User: The target is large ribosomal subunit protein uL24 from Candida albicans.

Target sequence: MAKISQDVSSSRSKARKAYFTASSVERRVLLSAPLSKELRQQYNVKSLPIRQNDEVLVVRGSKKGSEGKVNSVYRLKFAIQVDKLQKEKSNGASVPINIHPSKVVITKLHLDKDRKALIQRKGGKAE

Starting minibinder: DEMVLAALRVNAKAHFDLPLDEDPDEEVYLTRDQYVDFLYNLFADVPDEFTEEEVDDLFEKYPGKEKLSLEEFWRFVKSQ

Co-folded model of the target and the binder:
């Protein structure tokens, strides 16, 4: 049996390693959106994971300048669908447009208990 | 990878109040203390799961560098 490497590093908390993974980093950055200047001043937080019922302004892409409420968050596709933002198919049917959260700015927050706690942990004001 | 890097750069620019409307592919370089600040915020929903040790591990992989790019950070995380 060949000798196992000298790697005797402590098993630092396995819970920390479970959270500090590529998949975790990926989810957190792909689902987060910057807050508007007004919200950053009001809540003292720069970005948040996007939620259903947040209101957003699209700041990049073909729908730049559009505003609306987030209808759906697709966490596996890392996309949101914004109310009234649709494209028409050639047959006349309207279908929702998928928009990445990094291309929008949150202009109004939907608050609940968990989100207020997150804002406080980020060093902000939950009110 | 390219979508993740773009999102990392947007999030870092937002966090440090850097211009968001410039080149979306512009690389961002952060110091050790900036990575601690950035990652603490990124993992705020799991407050006891991130510590400075993760950043120290990152800079040990790239000895002698004062700042690391977000691409170097992403490569490090993927190697874990």
């Amino acid at each position: 049996m060949a000798k196992i490497s000298q790697d005797v590093s402590s098993s630092r908390s396995k819970a920390r390693k479970a959270y500090f993974t590529a998949s975790s980093v990926e989810r957190r950055v792909l689902l987060s959106a910057p807050l508007s200047k007004e919200l950053r001043q009001q809540y003292n937080v720069k970005s948040l994971p996007i939620r259903q019922n947040d209101e957003v302004l699209v700041v990049r892409g073909s729908k730049k300048g559009s505003e609306g409420k987030v209808n759906s968050v697709y966490r596996l596709k890392f996309a949101i669908q914004v109310d009234k933002l649709q494209k028409e198919k050639s047959n006349g049917a309207s279908v929702p447009i998928n928009i990445h959260p990094s291309k929008v700015v949150i202009t109004k927050l939907h608050l609940d208990k968990d989100r207020k706690a997150l804002i406080q942990r980020k060093g902000g004001k939950a009110e | 990878d390219e979508m993740v890097l773009a999102a990392l750069r947007v999030n870092a620019k937002a966090h440090f109040d850097l211009p968001l409307d410039e080149d979306p592919d512009e690389e961002v370089y952060l110091t050790r203390d900036q990575y601690v600040d950035f990652l603490y915020n990124l993992f705020a929903d799991v407050p006891d799961e991130f510590t400075e040790e993760e950043v120290d591990d990152l800079f040990e992989k790239y000895p002698g560098k004062e700042k690391l790019s977000l691409e170097e950070f992403w490569r490090f995380v993927k190697s874990q």

Model: Every structure and outcome here is a computed prediction, with nothing measured in a lab.

User: The first mutant has tryptophan in place of Asp21, which grazes target Arg60, and glutamine in place of Phe76, which rests on target Phe20. Would predicted binding suffer?

Model: No, it would hold steady, so the starting design remains the baseline. Trp21 lies against target Val59, Arg60 and Val105, while Gln76 loses hold of the target. Gain and loss may cancel.

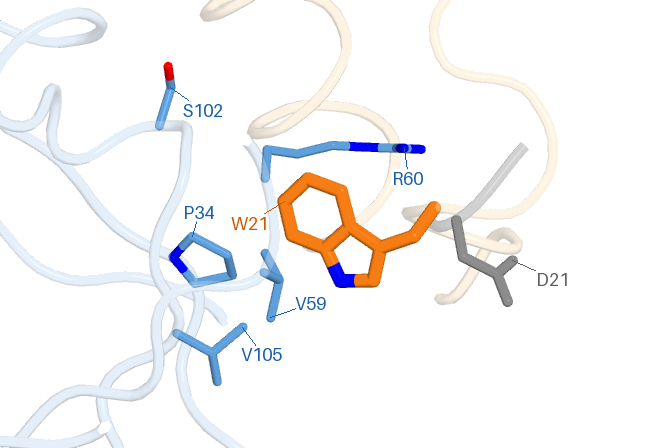
Tryptophan in place of Asp21 near target Val59, Arg60 and Val105, with the old side chain gray, the new orange and target residues blue. Here and below, any dashes link polar atoms that lie close in one sampled model; only those that persist from model to model count as bonds in the text.

User: Next come aspartate in place of Glu22, which brushes target Arg60, aspartate in place of Pro24, which has no stable contact, and valine in place of Ala44, which meets target Arg121 and Lys122. Is this a stronger binder?

Model: No, it is predicted to be equivalent. Asp22 forms salt bridges with target Arg60 and Lys64, but position 44 loses its backbone hydrogen bond to target Arg121, perhaps offsetting them.

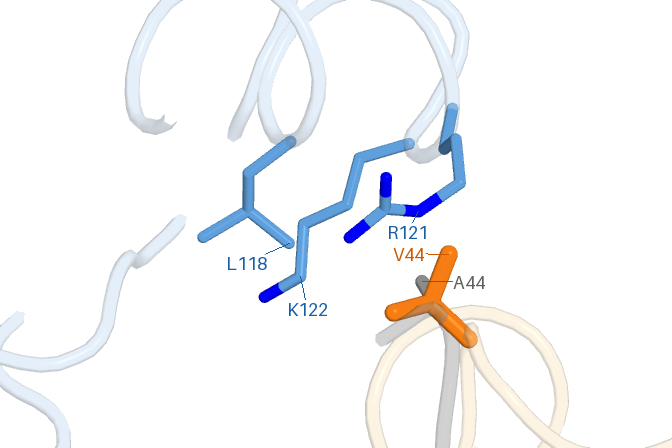
Valine in place of Ala44, with target Leu118, Arg121 and Lys122.

User: Suppose the same Asp22 and Val44 accompany histidine in place of Asn11, which hydrogen-bonds from helix 1 to the backbone of target Val29. Is that an upgrade?

Model: Yes, a slight predicted upgrade, and the new baseline. His11 bonds to the backbones of target Val29 and Ser32 and rests against Ala33 and Pro34, while binder Val44 reaches target Leu118. The polar ring plausibly suits this exposed backbone, though it is never tested alone.

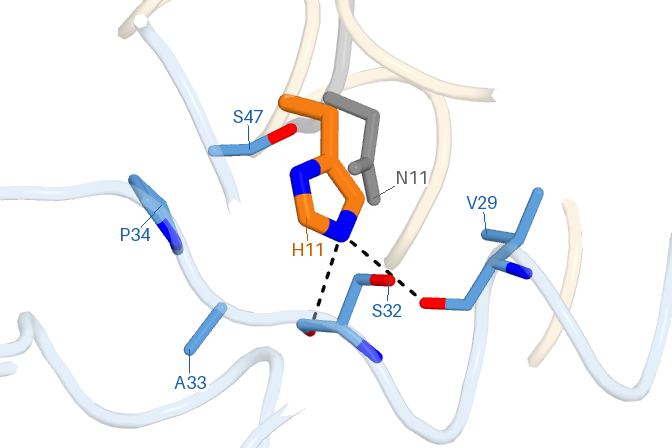
Histidine in place of Asn11, with target Val29, Ser32, Ala33 and Pro34.

User: Ala7 in helix 1 skims target Val29, Leu30 and Ser102. Does tyrosine in its place favour binding or disfavour it?

Model: It strongly disfavours predicted binding. Tyr7 presses on those residues and target Lys103, but binder Met3 loses target Leu30 and His100. The ring may be too bulky for the helix to sit properly.

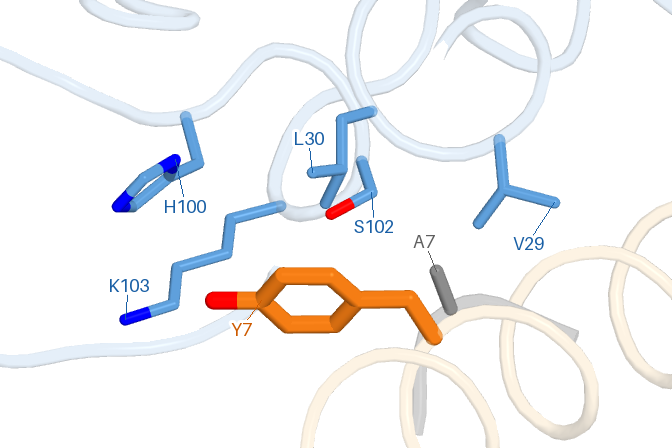
Tyrosine in place of Ala7, with target Val29, Leu30, Ser102 and Lys103.

User: Take glycine in place of Asp21, lightly touching target Arg60 and Lys64, and glycine in place of Pro63, which lacks a steady contact. Stronger or weaker?

Model: Neither, predicted binding is on par with the baseline. Gly21 only grazes target Arg60 and Gly63 finds no partner, so both loop side chains seem dispensable.

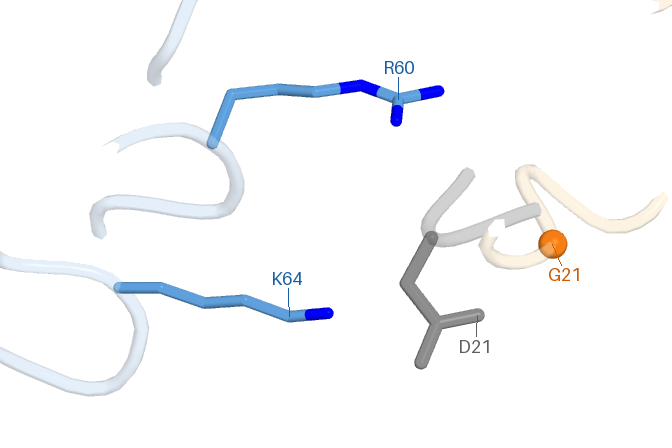
Glycine in place of Asp21, with target Arg60 and Lys64.

User: Pro24 now brushes target Arg60. With only aspartate in its place, would binding suffer?

Model: No, it is expected to hold steady. Asp24 gains a salt bridge to target Arg60, but exposed charge pairs often add little because water competes for them.

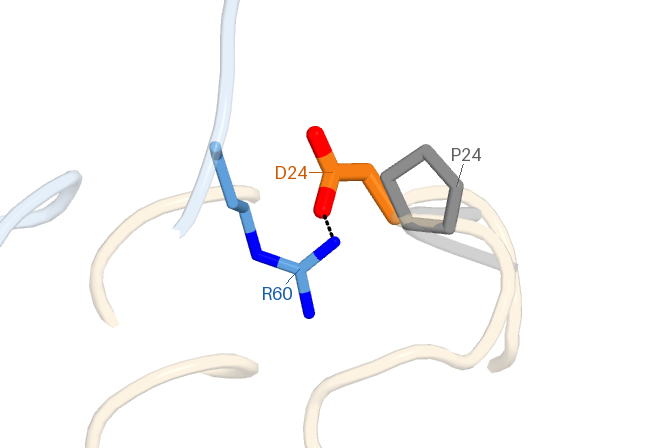
Aspartate in place of Pro24, with target Arg60.

User: Consider aspartate in place of Leu20, whose backbone bonds to target Arg60, and tyrosine in place of Asp21, which skims target Arg60 and Lys64. Is this mutant stronger?

Model: No, it is predicted to be weaker. Tyr21 engages target Val59 and Arg60, but Asp20 hardly makes contact and binder His11 loses both hydrogen bonds. The altered loop may unsettle helix 1, with either change responsible.

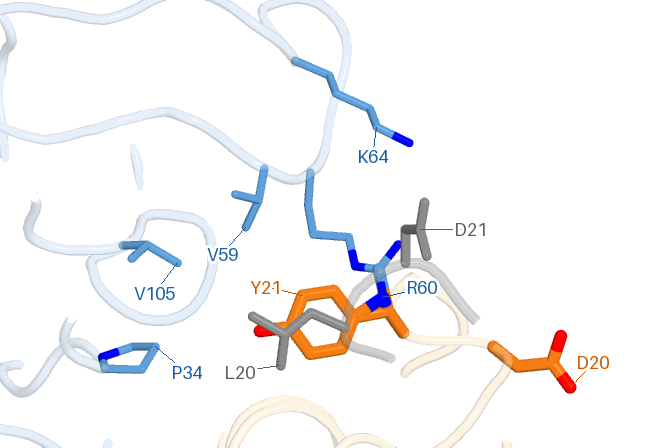
Aspartate and tyrosine in place of Leu20 and Asp21, with target Val59 and Arg60.

User: Val44 sits against target Leu118 and Lys122, and binder Phe50 against target Arg12, Ala15, Arg16 and Tyr19. Is phenylalanine in place of Val44, with glutamate in place of Phe50, an upgrade?

Model: No, a large predicted downgrade. The binder cannot be placed reliably, so there are no new contacts to interpret. Crowding at 44 or losing the ring at 50 could each be the cause.

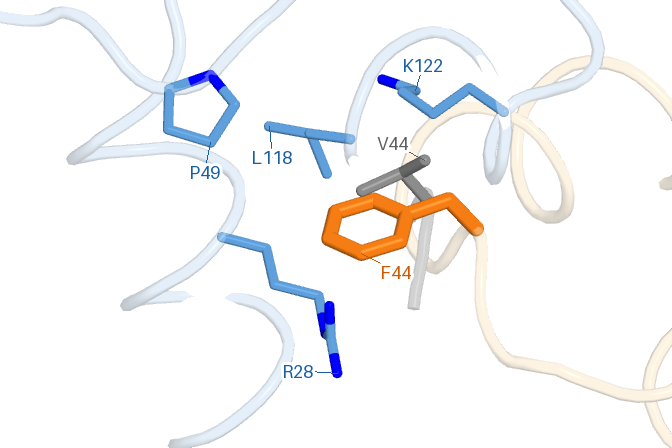
Phenylalanine in place of Val44, with target Pro49, Leu118 and Lys122.

User: Glycine in place of Asp21 returns, now with isoleucine in place of Tyr40, a helix 2 residue grazing target Lys122. Does the pair favour binding or disfavour it?

Model: It favours predicted binding, and both join the baseline. Gly21 still skims target Arg60, while the backbones of binder Ile40 and Val44 bond to target Lys122 and Arg121, respectively. Gly21 appeared earlier without benefit, hinting that Ile40 helps this region settle, but no mutant isolates it.

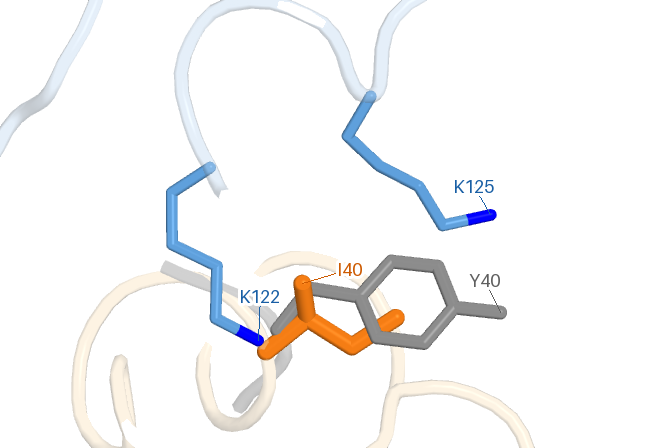
Isoleucine in place of Tyr40, with target Lys122 and Lys125.

User: What about leucine in place of Met3, which lies on target Leu30 and His100, and valine in place of Thr51, which lies on target Phe20? Stronger or weaker?

Model: Neither, modelled binding is about level. Leu3 keeps both partners, as suits a similar hydrophobic residue, while Val51 only brushes target Phe20.

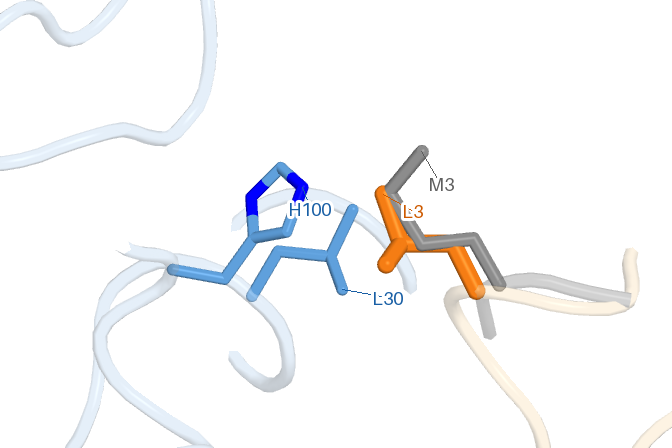
Leucine in place of Met3, with target Leu30 and His100.

User: Now take phenylalanine in place of Val10, which skims target Arg60 and Ser102, plus aspartate in place of Pro24, also near that arginine. Would binding suffer?

Model: No, predicted binding would actually improve, making this the baseline. Phe10 spreads over target Pro34, Val59, Arg60 and Ser102, and binder Asp24 pairs with the arginine. Asp24 alone was neutral on an earlier baseline, so the ring covering this partly hydrophobic patch is the likelier cause.

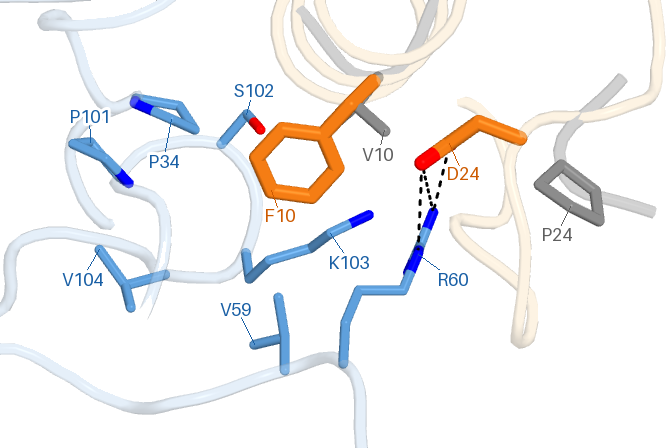
Phenylalanine and aspartate in place of Val10 and Pro24, with target Pro34, Val59, Arg60 and Ser102.

User: With just valine in place of Thr51, the helix 3 residue against target Phe20, is the binder stronger?

Model: No, it is computed to be equivalent. Val51 again loosens that contact, suggesting it matters little.

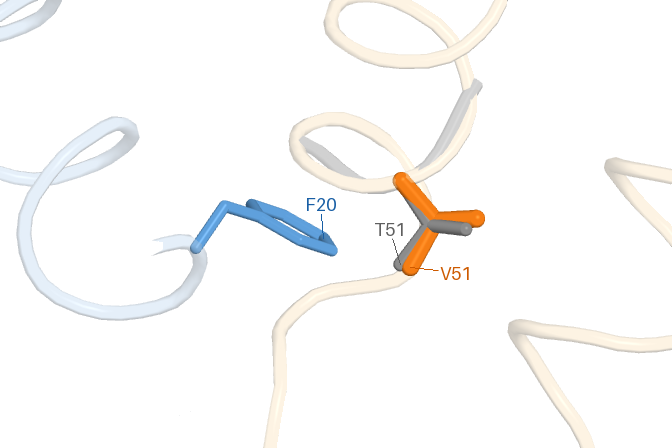
Valine in place of Thr51, with target Phe20.

User: Met3 still rests on target Leu30 and His100. Is leucine in its place, by itself, an upgrade?

Model: Yes, a slight one in the predictions, and it is carried forward. Leu3 touches the same residues, so contacts do not explain the gain, which was absent alongside Val51 on the previous baseline.

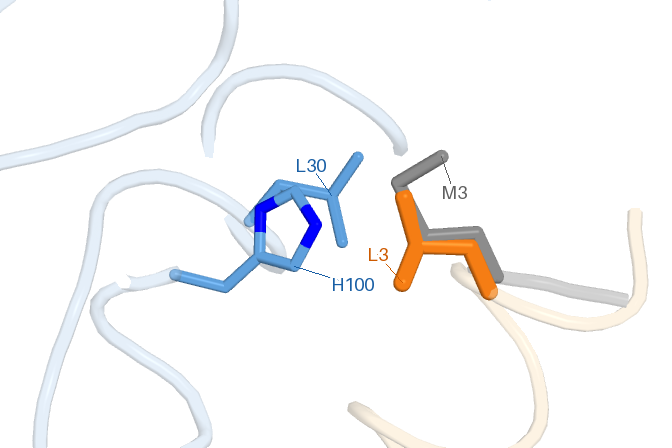
Leucine in place of Met3, with target Leu30 and His100.

User: Next are glutamate in place of Asp22, which pairs with target Lys64; alanine in place of Val44, which meets target Pro49, Leu118, Arg121 and Lys122; and aspartate in place of Phe50, which lies along the target helix from Arg12 to Tyr19. Do they favour binding or disfavour it?

Model: They disfavour modelled binding. Glu22 keeps the salt bridge, but Ala44 retains only target Lys122, and Asp50 loses target Ala15 and Tyr19. Reduced hydrophobic contact is the likely cost, though the changes cannot be separated.

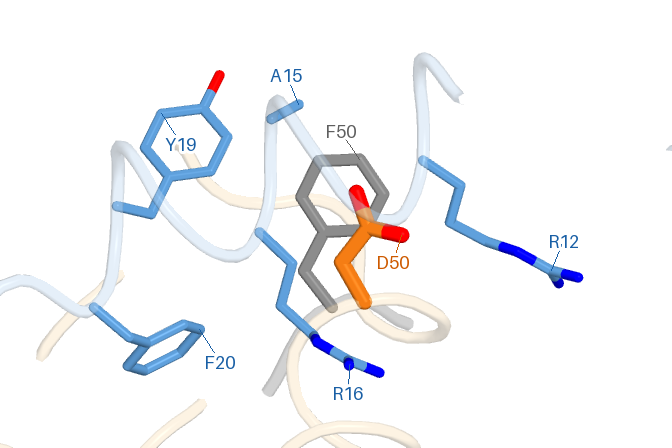
Aspartate in place of Phe50, with target Arg12, Ala15, Arg16 and Tyr19.

User: Lys78 in helix 4 just reaches target Ala22. With leucine in its place, is the binder stronger or weaker?

Model: Stronger, by prediction, and it becomes the baseline. Leu78 makes the same faint contact, so the interface offers no clear explanation.

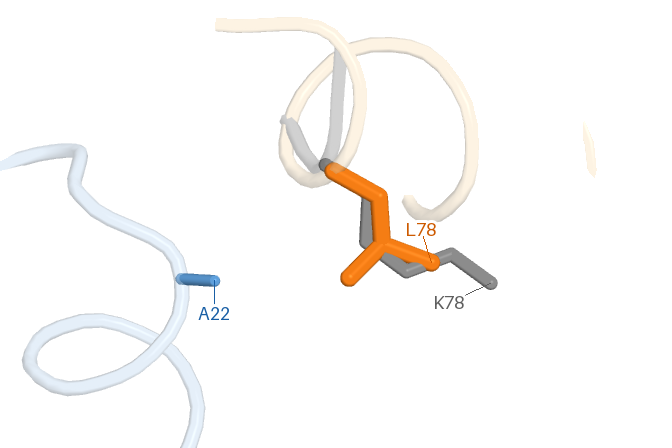
Leucine in place of Lys78, with target Ala22.

User: Loop residue Asp45 forms a salt bridge with target Arg28. With tyrosine in its place, would binding suffer?

Model: No, predicted binding would hold steady, and Asp45 stays. Tyr45 trades the bridge for contact with target Leu118, apparently an even exchange.

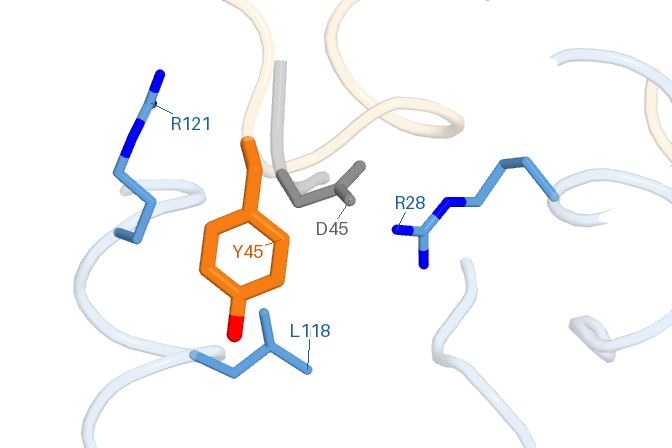
Tyrosine in place of Asp45, with target Arg28, Leu118 and Arg121.

User: Which design comes out best, and what does this target want?

Model: The best carries Leu3, Phe10, His11, Gly21, Asp22, Asp24, Ile40, Val44 and Leu78. Its interface is confidently modelled, and its predicted binding is far better than the starting design's.

Final sequence: DELVLAALRFHAKAHFDLPLGDDDDEEVYLTRDQYVDFLINLFVDVPDEFTEEEVDDLFEKYPGKEKLSLEEFWRFVLSQ

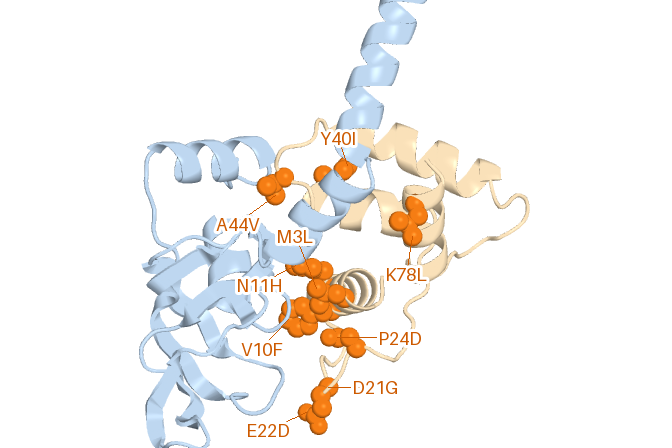
The final complex, with the target pale blue, the binder pale orange and changed side chains as orange spheres.

The predictions favour a first helix with leucine at 3 against target Leu30 and His100, an aromatic ring at 10 over target Pro34 and Val59, and histidine at 11 bonding to the target backbone. Further along, they favour hydrophobic contact: binder Phe43 on target Phe20 and Val25, binder Val44 by target Leu118, and binder Phe50 on target Ala15 and Tyr19. Ile40 and Leu78 belong to the preferred binder too, for less clear reasons.

Acidic binder residues at 22, 24, 53, 54 and 57 complement target Lys64, Arg60, Arg12 and Arg16, although an extra salt bridge alone seems to offer little. The predictions argue against a bulky ring at 7, aspartate at 20 combined with tyrosine at 21, and an acid at 50 combined with a larger or smaller residue than valine at 44.